# Reading a minibinder's interface with a DUF3997 protein

The binder covers a surface made largely of loops, including a glycine-rich stretch and a tryptophan-bearing segment, with a few strand and helix residues alongside. The target is a DUF3997 domain-containing protein from Alphaproteobacteria, and the binder is a helical protein of 87 residues.

Target sequence: MFRLIVSLGAVALASCGSGFVHEEKLSGPYRLVAVDVMQDMLLCRSLEGGDCAGDGLGGDTVFAAGANDRFITLAIHPRTWPQPSGSSRTDFYYLIRSPDEAADGGRGATLKGPFDERTFANEKRRLRLPEFTRVFEELK

Starting binder: SPARRRFLEEKAVMLILGAEAVREGRLTEEQYEELKAFFVKSPEELEAVEEEMERLASGEAAERREELREILRRRYPRNPGILAILN

Predicted complex (target, then binder):
């Protein structure tokens, strides 16, 4: 009768974890986190103690991201309210990283966008923006 | 975690301001229910958000509410419906 022991322990530990359904490091202090559902995926600049900086990007669904030492790139499904159901538009952004991005009270990145796909492709060539190395296929 | 607490506080302020908008006739009750569904995805999350709404509704929390309102404006730069509630 080994199944009773295993089922109780595993479920309890999972529910008390980080409080995120997803968390992964992207680059430096930047993480990709989804708090309660994957559709809430966002870019988080970590502060000491585990909080996220209040940088100027929110509410949308980040479904792809990339990074190098100068830039972060994002592909996002914008979520507007009130909005028609079934929107699948993609907005593209890049962030210009700050030298003091890791410090509490440090300067956040400069947000550029939104861009459509064509305009973002032009910026990507012009600035050598990083490729999307992390893509959440289930969120596309 | 501190990040989860912050996001719950942001949702709480959004719903506080939405409820004010209903009382002032700027939103209908139906629109407020749609707003809640936009920000809160489960009954468990709603319960946590409502706890934060109780804490953040007090006069002592006014400075924190304004800080969170400003953060919300920065998170939704392309959402005129949300910005109309925040402004």
């Amino acid at each position: 009768m080994f199944r009773l022991i295993v089922s109780l322990g595993a479920v309890a530990l999972a529910s008390c974890g980080s409080g995120f359904v997803h968390e992964e490091k992207l680059s430096g202090p930047y993480r990709l986190v989804a708090v309660d559902v994957m559709q809430d995926m966002l870019l988080c600049r970590s502060l000491e103690g585990g909080d996220c900086a209040g940088d100027g990007l929110g509410g949308d669904t980040v479904f792809a991201a990339g990074a190098n030492d100068r830039f972060i790139t994002l592909a996002i499904h914008p979520r507007t309210w009130p909005q028609p159901s079934g929107s699948s538009r993609t907005d593209f952004y890049y962030l210009i990283r700050s030298p003091d991005e890791a410090a509490d009270g440090g300067r956040g990145a400069t947000l550029k966008g939104p861009f459509d796909e064509r305009t973002f492709a032009n910026e990507k060539r012009r600035l050598r923006l990083p490729e999307f190395t992390r893509v959440f296929e289930e969120l596309k | 975690s501190p990040a989860r607490r912050r996001f719950l506080e942001e949702k709480a302020v959004m719903l506080i301001l939405g409820a004010e908008a209903v009382r002032e006739g700027r939103l209908t009750e139906e629109q407020y229910e749609e707003l809640k569904a936009f920000f809160v995805k489960s009954p468990e999350e709603l319960e946590a958000v409502e706890e934060e709404m109780e804490r953040l509704a007090s006069g002592e929390a006014a400075e924190r509410r304004e800080e969170l309102r400003e953060i919300l404006r920065r998170r939704y730069p392309r959402n005129p419906g949300i910005l109309a509630i925040l402004n």

All structures and binding outcomes here are computed predictions, not laboratory measurements. Each trial changes the binder and is compared with the parent sequence, the best design up to that point.

## 1. L27S+R78H+I85E

Binder L27 and I85 pack on target W81, while binder R78 forms a salt bridge with target D91. The combination is expected to reduce affinity and is dropped. No reliable pose emerges. Putting polar residues around the tryptophan may be costly, though the histidine could also contribute.

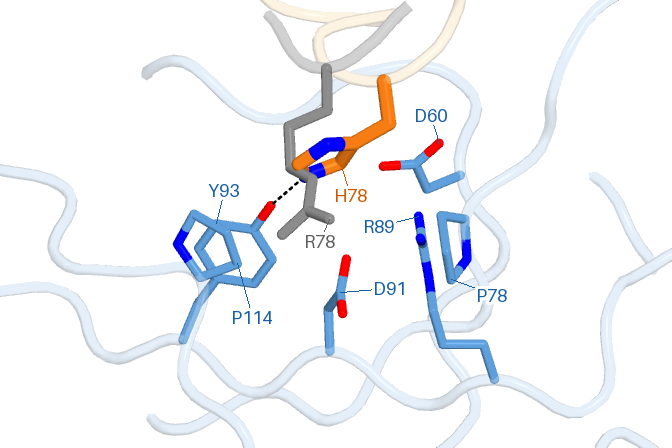
R78H near target R89, D91 and Y93, with the old side chain gray, the new one orange and target residues blue. These views use one predicted model apiece and draw its polar contacts as dashes; some don't hold up in repeat predictions, and the text doesn't count them.

## 2. R78E

Besides pairing with target D91, binder R78 touches target P114 and lies near the like-charged R89. Reversing its charge is expected to leave affinity about the same, so the parent sequence stays. Glutamate keeps only the P114 contact. Losing an attraction and a repulsion together may balance out.

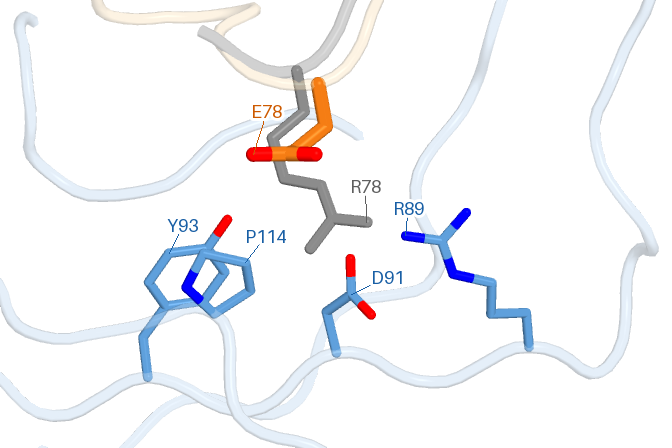
R78E beside target R89, D91 and P114.

## 3. R78D+I85V

Binder R78, the partner of target D91, changes along with I85, which rests on target W81. Expected affinity hardly moves, and neither change is kept. Valine still reaches W81, and aspartate is tolerated despite lying near D91's negative charge.

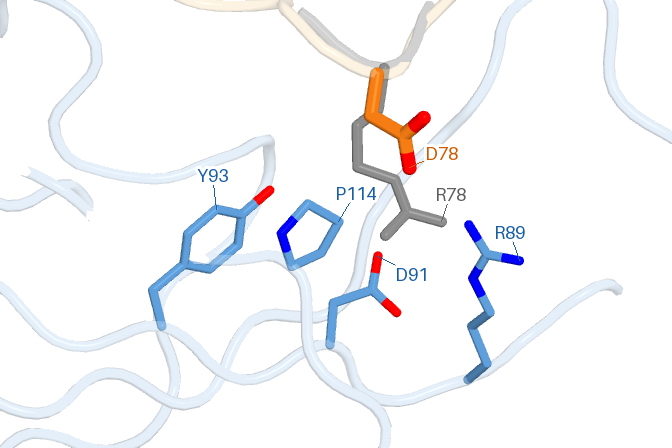
R78D with target R89, D91 and P114.

## 4. I71V+R74I+G81L

Binder I71 has no consistent target contact, R74 grazes target G56 and L57, and binder G81 grazes target W81 and P82. These changes are expected to reduce affinity and are discarded. The model cannot place the binder confidently, and such faint original contacts do not explain why.

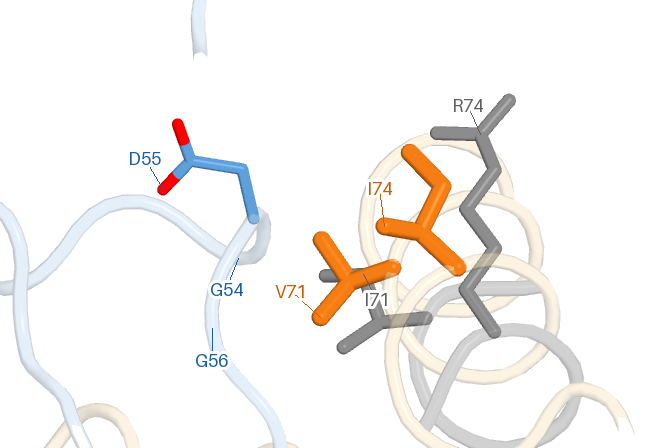
R74I and I71V near target G54, D55 and G56.

## 5. F38A

Binder F38, in helix 2, packs on target R79, T80 and W81, and its backbone hydrogen-bonds to R79. Alanine is expected to bind about as well, leaving the parent sequence in place. The backbone bond survives and binder F39 now packs on target R79, perhaps compensating for the missing ring.

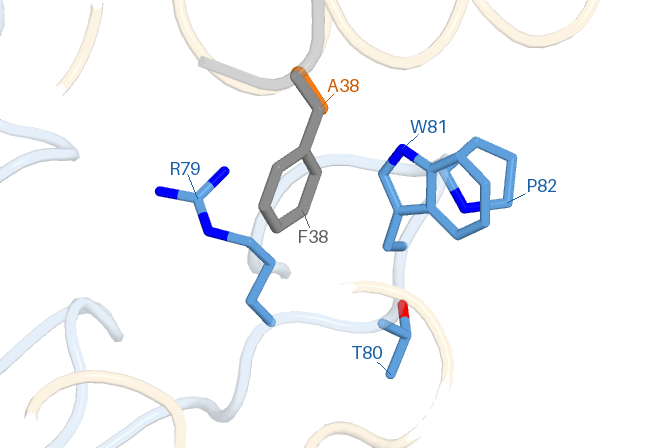
F38A beside target R79, T80 and W81.

## 6. P2K

At the start of helix 1, binder P2 brushes target G49, G50 and D51. Lysine is expected to make little difference to affinity and is not adopted. It too barely reaches the target, forming no salt bridge with D51.

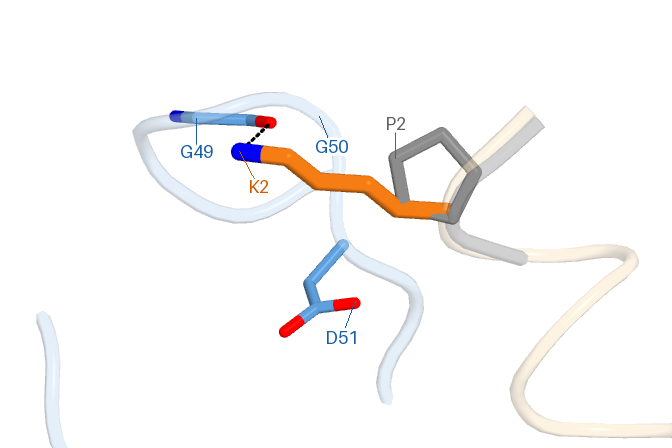
P2K near target G49, G50 and D51.

## 7. R74V

Binder R74, in helix 4, only skims target G56 and L57. Valine is expected to enhance affinity, and this design becomes the parent sequence.

Valine itself hardly touches G56, but contacts shift elsewhere. Binder K41 gains a salt bridge with target D40, F38 reaches target G59, and R78 now hydrogen-bonds to target Y93 and the G56 backbone. Removing the long, positive side chain may let the binder settle differently.

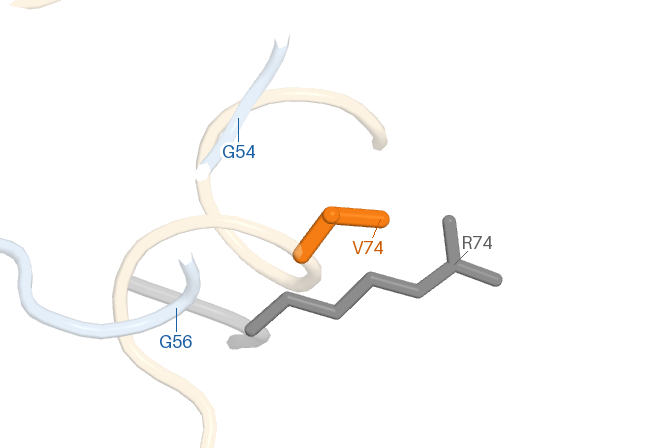
R74V beside target G54 and G56.

## 8. R78W

Binder R78 now packs on target Y93 and hydrogen-bonds to both it and the G56 backbone. Tryptophan is expected to reduce affinity sharply and is rejected. No dependable pose remains. Since acidic residues were tolerated here in the earlier parent sequence, the rigid, bulky ring is a likelier problem than the lost charge.

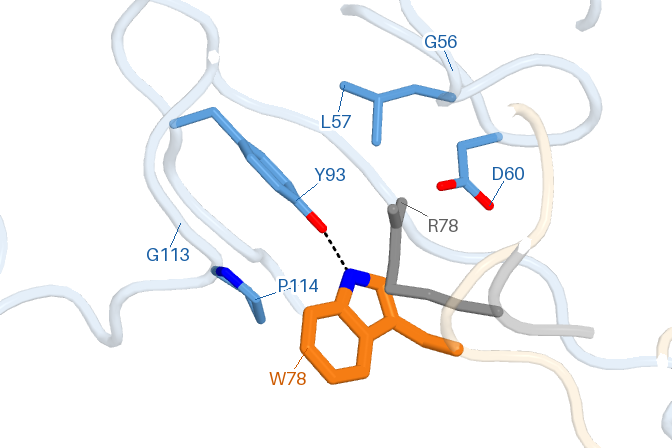
R78W among target G56, L57, Y93 and P114.

## 9. F38R+R78Y

Binder F38 lies against target G59 and R79 through W81, while R78 bonds to target G56 and Y93. The pair is expected to reduce affinity greatly and is set aside. The binder's placement becomes uncertain. A ring at 78 echoes trial 8, but the new arginine could also repel target R79.

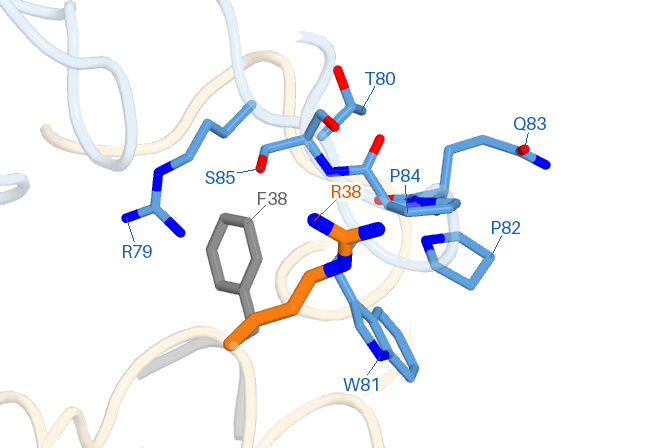
F38R, laid onto the earlier design's pose, near target R79, T80 and W81.

## 10. R4K+K41R+S42N

Binder R4 contacts target G19 and pairs with D36. Binder K41 packs on target V37 and pairs with D40, while S42 has no steady partner. Together the changes are expected to enhance affinity substantially, and all enter the parent sequence.

Binder K4 keeps the D36 salt bridge and packs on target V35. Binder R41 retains its predecessor's contacts, adding packing on target Q39 and R79 and a hydrogen bond to the Q39 backbone. N42 brushes target D36 and V37. Arginine's broad, hydrogen-bonding tip plausibly helps, although no change is tested alone.

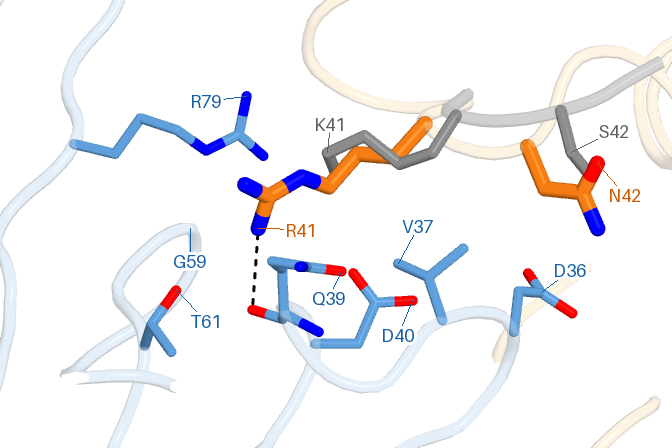
K41R and S42N beside target D36, V37, Q39, D40 and R79.

## 11. A3E+L35V+R41Y

Binder A3 touches target F20, L35 touches W81, and R41 bonds to Q39 and D40. This set is expected to reduce affinity markedly and is not retained. Tyrosine hydrogen-bonds to target R79 but loses both of arginine's bonds, a plausible cost. Glutamate also complicates matters, pairing with target R31 while approaching the like-charged E23. Valine still contacts W81.

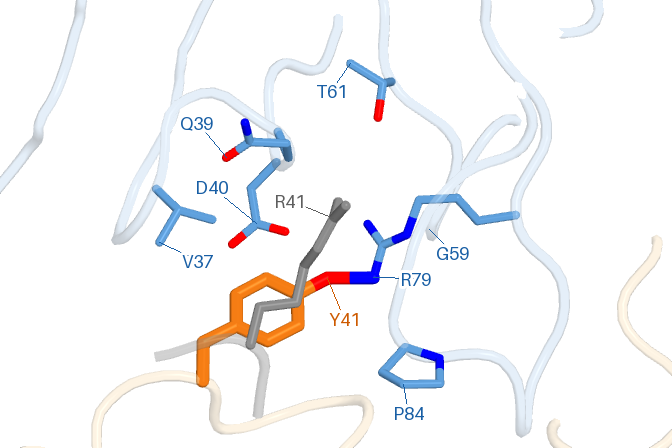
R41Y near target V37, Q39, D40 and R79.

## 12. Y76S

Binder Y76, in the loop after helix 4, packs on target G58. Serine is expected to reduce affinity, so tyrosine stays. The smaller residue makes no stable contact, and binder P77 and R78 lose their contacts with target G56. The ring probably helps seat this loop on the exposed glycine backbone.

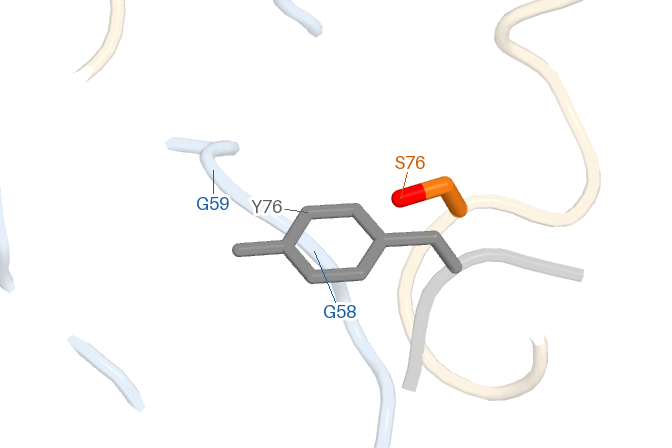
Y76S beside target G58 and G59.

## 13. L35Q+F38P

Binder L35 and F38 both pack on target W81, and F38's backbone bonds to R79. Replacing them is expected to reduce affinity severely, and the parent sequence stands. The model finds no convincing pose. Proline may distort helix 2, while glutamine offers the tryptophan a more polar neighbor.

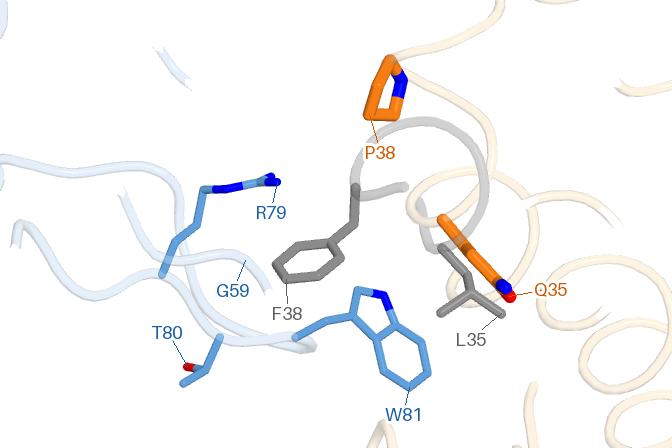
F38P and L35Q, laid onto the earlier design's pose, near target R79, T80 and W81.

## 14. F7Y+L35Y+F38Y

Binder F7 nestles among target F20, V35, L42 and C52, while binder L35 and F38 flank target W81. The tyrosines are expected to reduce affinity considerably and are abandoned. Binder Y7 retains only V35, suggesting that its hydroxyl suits this nonpolar patch poorly. The other tyrosines still reach W81, but binder I85 loses it, so either site could be responsible.

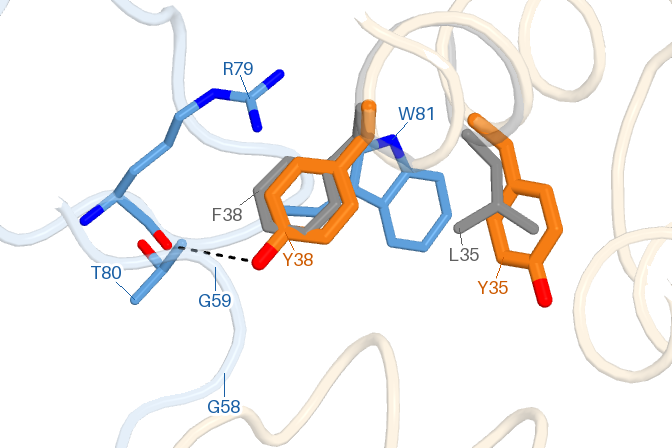
F38Y and L35Y around target R79, T80 and W81.

## 15. F7K+Y76Q

Binder F7 fills the patch around target V35, and Y76 covers target G58. Changing both is expected to reduce affinity steeply, so neither change survives. Lysine bonds to the target G56 backbone but leaves F20, L42 and C52. Glutamine finds no lasting partner, and binder R75 loses its backbone bond to G58. Both missing rings probably matter.

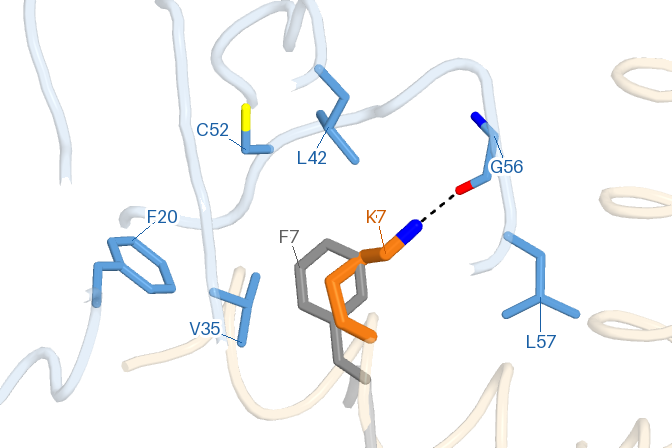
F7K among target F20, V35, L42, C52 and G56.

## 16. N79M

Binder N79 only lightly touches target R79, T80 and W81. Methionine is expected to reduce affinity greatly and is not kept. It packs on target G59 and T80, but binder L27 loses W81, F38 loses T80, and R41 loses its bond to Q39. The longer, nonpolar side chain may push neighboring contacts apart.

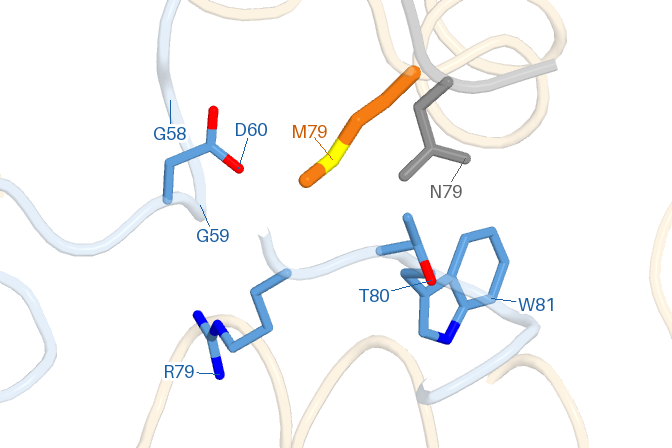
N79M near target G59, R79, T80 and W81.

## 17. V74E+N79D

Binder V74 grazes target G56, and N79 grazes target R79 through W81. The pair is expected to enhance affinity, and both changes are kept. Glutamate packs on target G54 and makes a backbone-to-backbone hydrogen bond with G56. Aspartate bonds to the target W81 backbone, and binder E34 gains contact with target P82. Either new bond could help secure the target's loops.

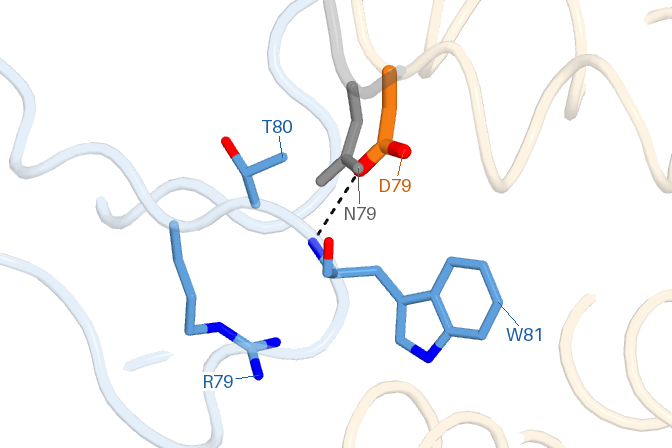
N79D beside target R79, T80 and W81.

## What the target asks of a binder

The best design comes from trial 17 and carries R4K+K41R+S42N+R74E+N79D. Its interface is modelled confidently, and its predicted affinity is far above that of the start.

Final binder: SPAKRRFLEEKAVMLILGAEAVREGRLTEEQYEELKAFFVRNPEELEAVEEEMERLASGEAAERREELREILRERYPRDPGILAILN

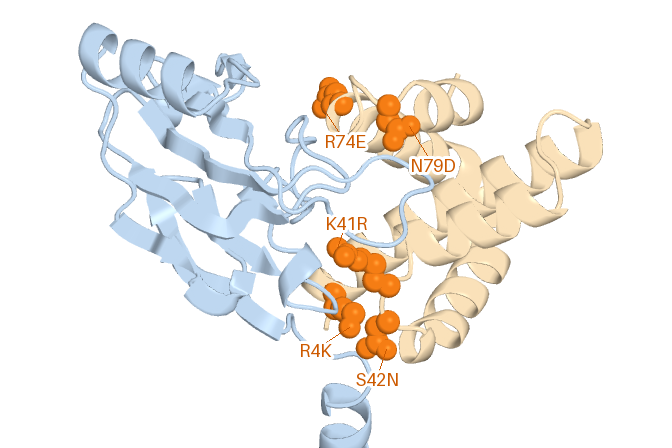
The final complex, with the target pale blue, the binder pale orange and side chains that differ from the start as orange spheres.

The predictions favor phenylalanine at binder position 7, against target F20, V35, L42 and C52, and nonpolar side chains at binder 35, 82 and 85 around target W81. Binder 38 contributes a backbone bond and tolerates alanine. Positive residues at binder 4 and 41 meet target D36 and D40, with arginine at 41 in the best combination.

Along the target's glycine-rich loop, the models favor backbone hydrogen bonds from binder 74 and 75, tyrosine at 76, and valine or glutamate over arginine at 74. Binder 79 appears to suit a short polar side chain that can reach the W81 backbone.

The clearest changes to avoid are tryptophan at binder 78, methionine at 79 and serine at 76. Polar replacements at 7, proline or arginine at 38, and tyrosine at 41 are also disfavored, though that evidence comes only from combined changes.